Side-chain replacements in a minibinder against a cyclic diguanosine monophosphate-binding protein

The binder covers a patch made of an exposed strand, the helix that follows it and nearby loops on the cyclic diguanosine monophosphate-binding protein from Alteromonadales. Nonpolar and charged side chains lie side by side across this surface.

The target's sequence is: MQERRQFTRIIYRTPATLNYQGVDYSAELLDLSLKGALIKKPSNWPAACDLDISATLSFQLSSSDIEIEMLVALAHVENSQLGLRCEQIEIDSVTHLKRLIELNMGDEEELYRELEHLSGLAD

The starting binder, 68 residues long, is: PTMKKQLFNEIARYLAENGMKEEAERIVEFDPETDEIKFDANAGTDSEILKIIDILVELSKEFDRRNQ

This is the structural model for those sequences.
């Protein structure tokens, strides 16, 4: 089994806020995993920025009032996108994030096998 | 100690008792200034991270149930 299936990146498009060096930037989340995220570059993003400086990414789960918050660092800067590496996640956010990723996993075969083993538990 | 610190102590003790003390110290941190338990998804192997996430989630759920 390939380890990347256990940390599947999902396509998840939603408005997000990136707080970088005290400034809130409006962004759009493009994809997501427990290890990082890809966002659209905010239109007012500074021309010079430092990689590996911590920032806070936050977004709300669709159809809910649950907010996910991740401490991230800039891993790469592209013309239209920012690549973010996850540094820390608060425990309340971890629970919701893991569930979101599992429900939207690209590897449905592994998810279905796990659900079959647990189907008698009604969770 | 705060409720979050109590939960963290339970998590840390459980992980140490199950042979994951070194991993736990790298991956799970208590921040006393924010009173939060924090998880670093890049501080271990994928296998370590997934095991610890499952344990965190289960212990947190049980702790919340007990302290309703």

All structures and binding outcomes here are computed predictions, and none is measured in an assay. Each variant is made from the running best, initially the starting binder, and compared with it.

How do D to F at position 46 and L to H at position 50 together alter the interaction with the target? The predicted interaction is diminished, so the starting binder stays. Both original residues sit in the binder's third helix and rest against target F7, and D46 also forms a salt bridge with target K35. Phenylalanine cannot supply that charge pair, which may contribute, but the variant has no reliably modelled placement and neither replacement can be blamed alone.

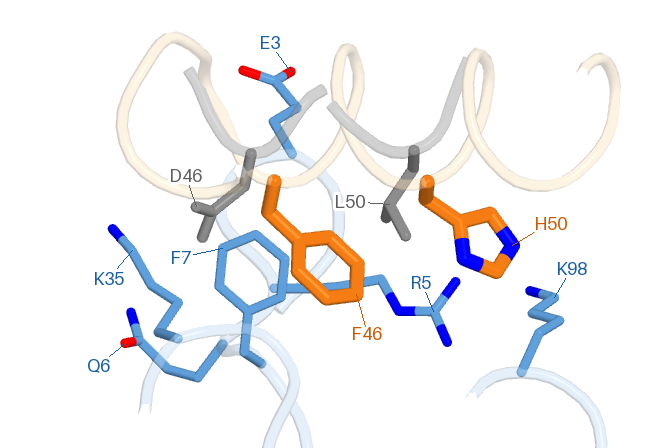
D to F at position 46 and L to H at position 50, with old side chains in gray, new ones in orange and target residues, including Q6, F7 and K35, in blue. The close-ups each come from a single predicted structure, whose polar contacts are dashed; a bond that most other predictions lack is treated as absent in the text.

Would K to L at position 38, with L to K at position 50, leave the binder holding the target any differently? Yes, far more strongly by prediction, and this variant becomes the running best. In the binder's second strand, L38 keeps the lysine's contact with target Q88 and adds one with E90. In the third helix, K50 meets target Q6 where leucine meets F7. Target E90 also gains a salt bridge to binder K4 and is no longer close to the like-charged binder E36. A better fit around E90 may explain the gain, though the credit belongs to the pair.

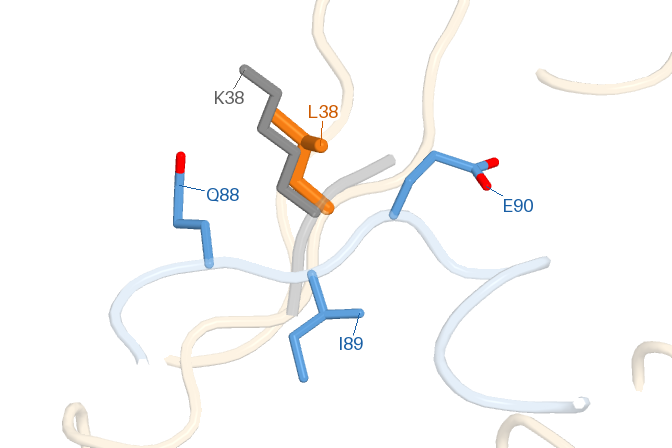
K to L at position 38, beside target Q88, I89 and E90.

Is it correct to say that the variant with I to R at position 37 outperforms the running best? No, it is predicted to underperform badly and is dropped. Binder I37, in the second strand, lies against target I91, and their backbones share a hydrogen bond. The arginine variant cannot be placed with confidence, but a long, charged side chain is plausibly a poor partner for this nonpolar spot.

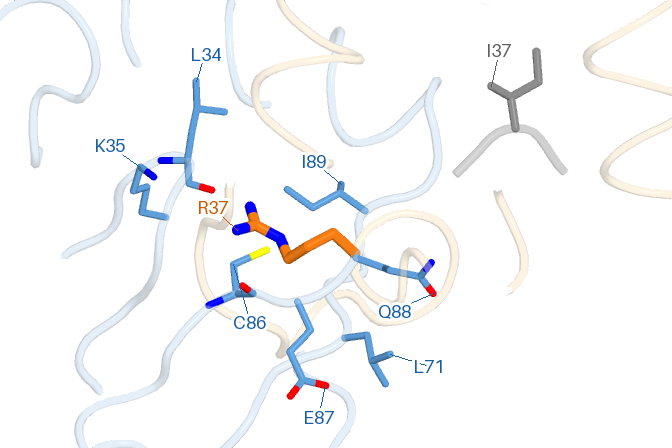
I to R at position 37, with the variant superimposed on the earlier design's pose, near target L34, K35 and C86 through I89.

True or false, does L to K at position 56 leave binding about equal to that of the running best? False; computed binding is far worse, and leucine stays. This third-helix leucine only grazes target I91, whereas lysine presses against I91, forms a salt bridge with target D92 and hydrogen bonds to T95. Elsewhere, binder D46 gains contacts with target Q6 and F7, while binder I53 loses target L34. The added contacts do not explain the result; one possibility is that holding a charge beside I91 costs more than they repay.

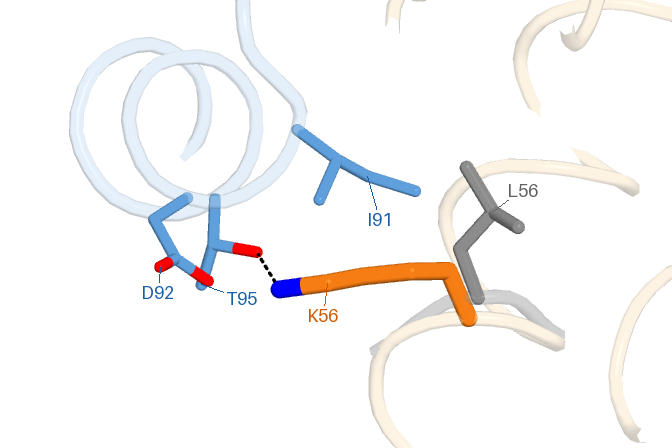
L to K at position 56, with the old binder superimposed on the new pose, beside target I91, D92 and T95.

Is it true that E to R at position 36 would impair recognition of the target? No, predicted recognition stays steady, and the replacement is not kept. Either side chain in this second-strand position lies against target E90, and arginine adds a salt bridge to target E69. Exposed charge pairs compete with water, which may be why this one brings no clear benefit.

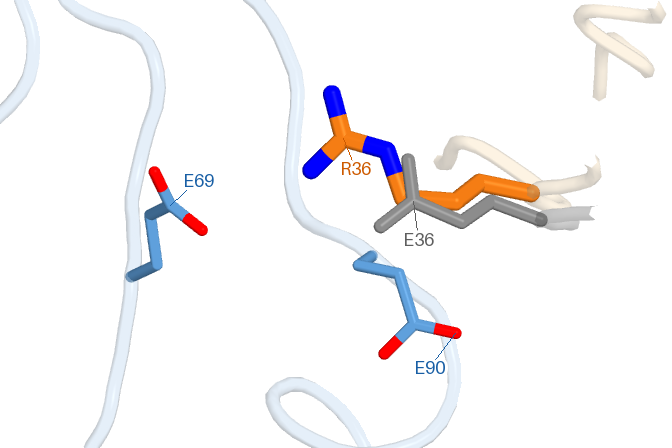
E to R at position 36, with target E69 and E90.

What does L to V at position 38 do to the interaction? The modelled interaction is greatly diminished, so leucine remains. Leucine reaches both Q88 and E90 on the target strand, but valine reaches only Q88. Target E90 also loses its salt bridge with binder K4 and again lies near the negative binder E36. Valine may be too small to support the local fit, though these contacts do not show which change matters.

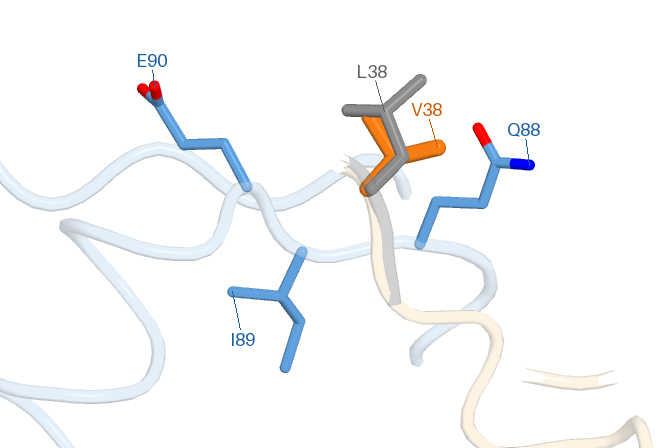
L to V at position 38, next to target Q88, I89 and E90.

Would S to T at position 47 make the binder bind any differently from the running best? No, essentially no differently in the prediction, and serine is retained. This third-helix serine just brushes target Q6, and threonine makes no lasting contact. Binder K50 picks up target F7 without evident benefit, and position 47 appears peripheral.

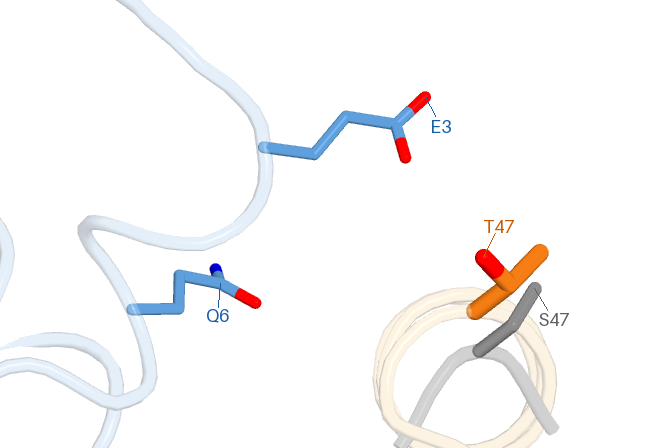
S to T at position 47, with target E3 and Q6.

Is it fair to say that the variant with A to M at position 41 outperforms the running best? Yes, by a wide predicted margin, and it becomes the new running best. Alanine in this binder loop offers just a backbone hydrogen bond to target K35. Methionine keeps that bond, nestles against target L34, C86, E87 and I89, and adds a hydrogen bond between its backbone and that of E87. Its long, flexible, nonpolar side chain probably fills space that alanine leaves empty. Among the accompanying shifts, binder F39 gains target I91, while binder N42 loses its hydrogen bond to target C86 and binder K4 its salt bridge to target E90.

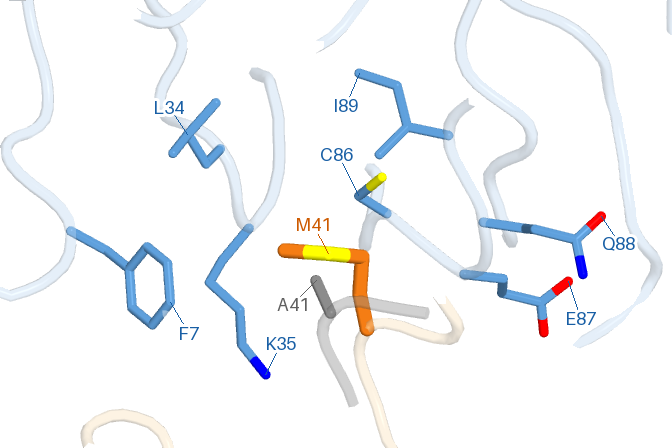
A to M at position 41, among target L34, K35, C86, E87 and I89.

Do the variant with K to Q at position 50 and the running best bind about equally? They do, as computed, so lysine stays. Lysine touches target Q6 and F7, and glutamine touches only F7. Binder K4 regains its salt bridge with target E90, and binder I53 loses target L34. A positive charge seems unnecessary at position 50.

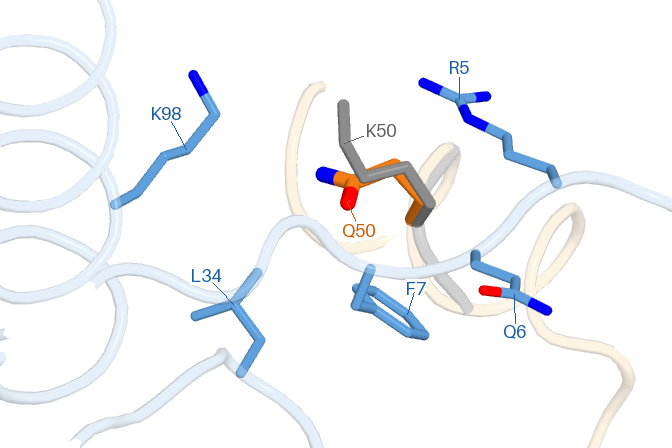
K to Q at position 50, near target Q6, F7, L34 and K98.

Would I to N at position 37 impair recognition of the target? Yes, predicted recognition is severely impaired, and isoleucine stays. Asparagine preserves both the backbone hydrogen bond and the contact with target I91, so the likely problem is chemical: a polar amide gives up water to sit against a side chain that cannot hydrogen bond to it. Other contacts shift too, including the loss of the one between binder L38 and target E90.

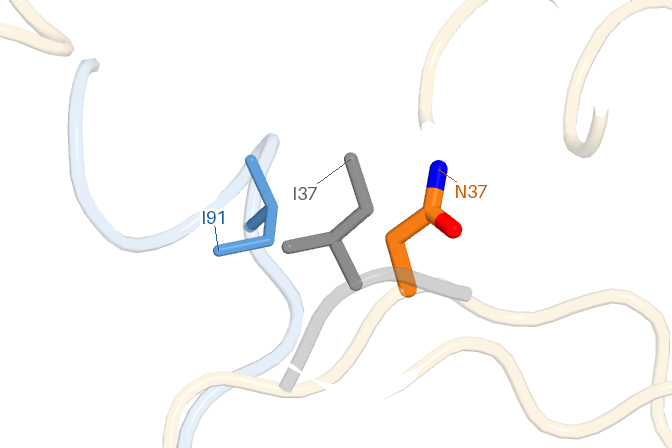
I to N at position 37, beside target I91.

How does K to R at position 4 alter the interaction? It leaves the predicted interaction essentially unaltered and is not carried forward. From the binder's first helix, either residue forms a salt bridge with target D92, suggesting that the two positive groups are interchangeable here. Binder E29 gains a hydrogen bond to target Q88, while binder D54 fits less closely against target K98.

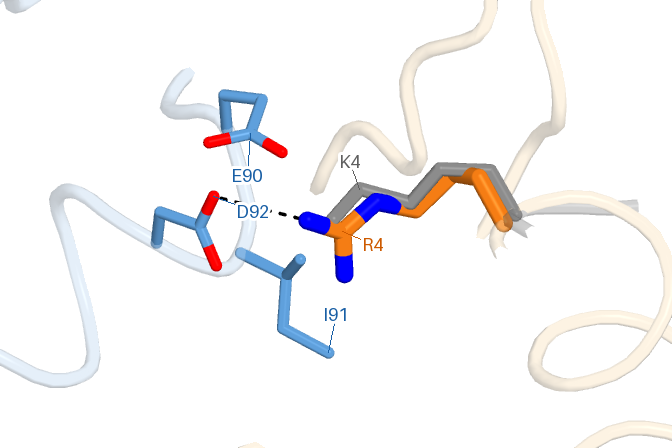
K to R at position 4, with target E90, I91 and D92.

Would the binder hold the target any differently with E to N at position 29? No, it is expected to bind much as before, and glutamate is retained. In the binder's first strand, E29 only skims target Q88, and N29 has no consistent partner on the target. There seems to be little here to lose.

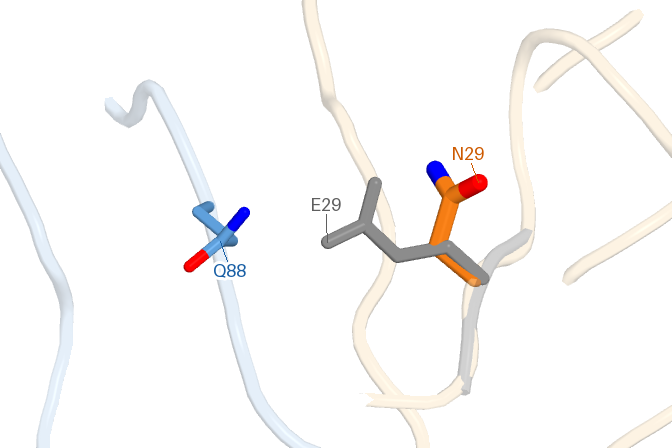
E to N at position 29, with target Q88.

Does the variant with K to E at position 4 and I to Y at position 37 outperform the running best? No, it falls far short in the prediction, and neither replacement is kept. Binder E4 puts a negative charge near target D92 in place of a salt bridge, and binder E36 again comes near the like-charged target E90. Tyrosine keeps the backbone bond and the contact with target I91, but it is bulkier and more polar than isoleucine. Repulsion, a poorer fit or both could be responsible.

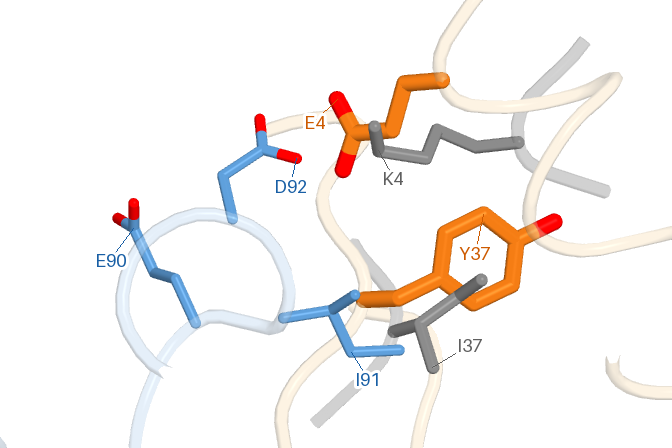
I to Y at position 37 and K to E at position 4, beside target E90, I91 and D92.

Is it true or false that the variant with L to S at position 56 and the running best bind about equally? False; the variant is predicted to bind better and takes over as the running best. Serine, like leucine, makes only glancing contact with target I91. Binder I53 and D54 lose close contact with target L34 and K98 respectively, so the contacts do not account for the gain. Given the lysine result, a small, uncharged residue may simply be easier to accommodate here.

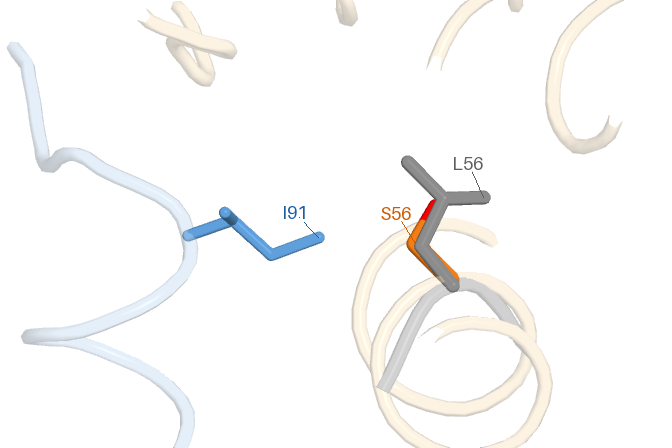
L to S at position 56, near target I91.

Is it true that I to L at position 37, with L to F at position 38, would impair recognition? No, modelled recognition holds steady, and the running best is unchanged. Binder L37 keeps the backbone bond and the contact with target I91, while binder F38 spans target Q88 and E90 as leucine does. Binder K4 and S60 also come to touch target I91. The pair probably passes because both positions remain substantial and nonpolar.

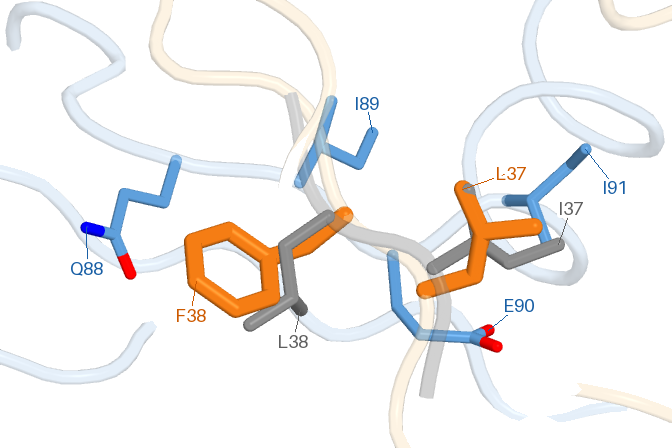
L to F at position 38 and I to L at position 37, along target Q88 through I91.

What effect does L to I at position 38 have on the interaction? The computed interaction is about the same, so leucine stays. Isoleucine touches target Q88 but not E90. Valine gives up that same contact and fares far worse, so touching E90 cannot be the whole explanation. Isoleucine's extra bulk may help, although the two replacements are made in different versions of the binder.

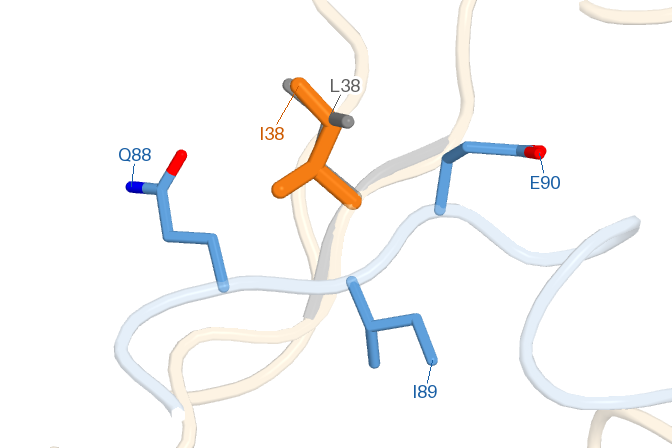
L to I at position 38, beside target Q88, I89 and E90.

Would E to L at position 10 change how strongly the binder binds? No, predicted binding is essentially the same, and the replacement is left out. Neither residue at this first-helix position stays in touch with the target, so the added nonpolar surface presumably has nothing to bind.

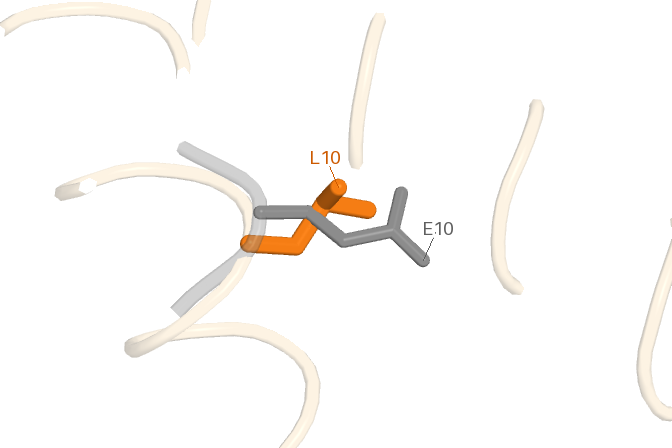
E to L at position 10, with no target residue near enough to be drawn.

Is it correct to say that the variant with D to H at position 40 outperforms the running best? No, its predicted performance is on par, and aspartate remains. At the end of the binder's second strand, aspartate lightly touches target E87, and histidine lightly touches E87 and Q88. These contacts are probably too faint for the removal of a negative charge to matter.

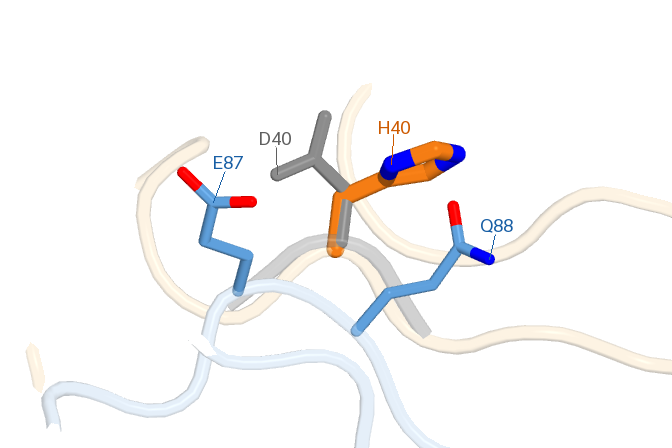
D to H at position 40, with target E87 and Q88.

The best design overall carries K to L at position 38, A to M at position 41, L to K at position 50 and L to S at position 56. It is predicted to bind far better than the starting binder, with a confidently modelled interface.

Its sequence is: PTMKKQLFNEIARYLAENGMKEEAERIVEFDPETDEILFDMNAGTDSEIKKIIDISVELSKEFDRRNQ

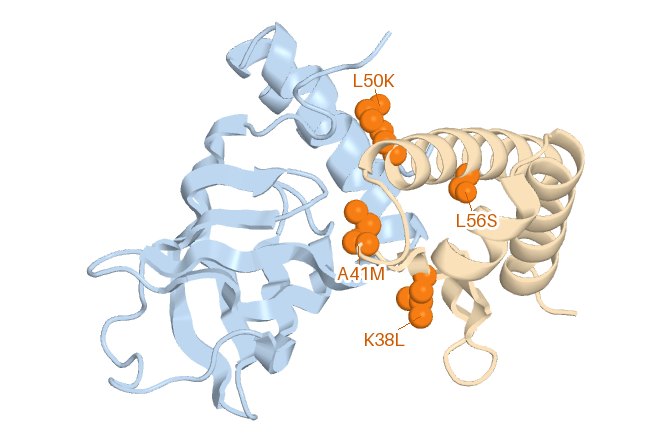
The whole final complex, with the target in pale blue, the binder in pale orange and the side chains that differ from the start as orange spheres.

Against this target, the predictions favor a binder strand that pairs with the target's backbone and covers it with nonpolar side chains. Binder I37 and F39 hydrogen bond to target I91 and I89 respectively, and between them cover I91 and V94. Position 37 suits isoleucine, with leucine tolerated alongside F38, and position 38 suits a nonpolar residue at least as large as leucine or isoleucine. Methionine at binder position 41, reaching target L34, C86 and I89, gives the largest predicted gain from a single replacement, and serine is preferred at position 56.

Around this core, binder D46, I49 and K50 cover target F7, with glutamine doing about as well at position 50, and binder I53 and V57 rest on the target helix. Binder K4, D46 and D54 pair with target D92, K35 and K98 respectively. The replacements at binder positions 10, 29, 36, 40 and 47 change little. The predictions disfavor arginine or asparagine at 37, valine at 38 and lysine at 56. Less certainly, since the evidence comes from paired replacements, they also disfavor giving up the salt bridges at binder positions 4 and 46.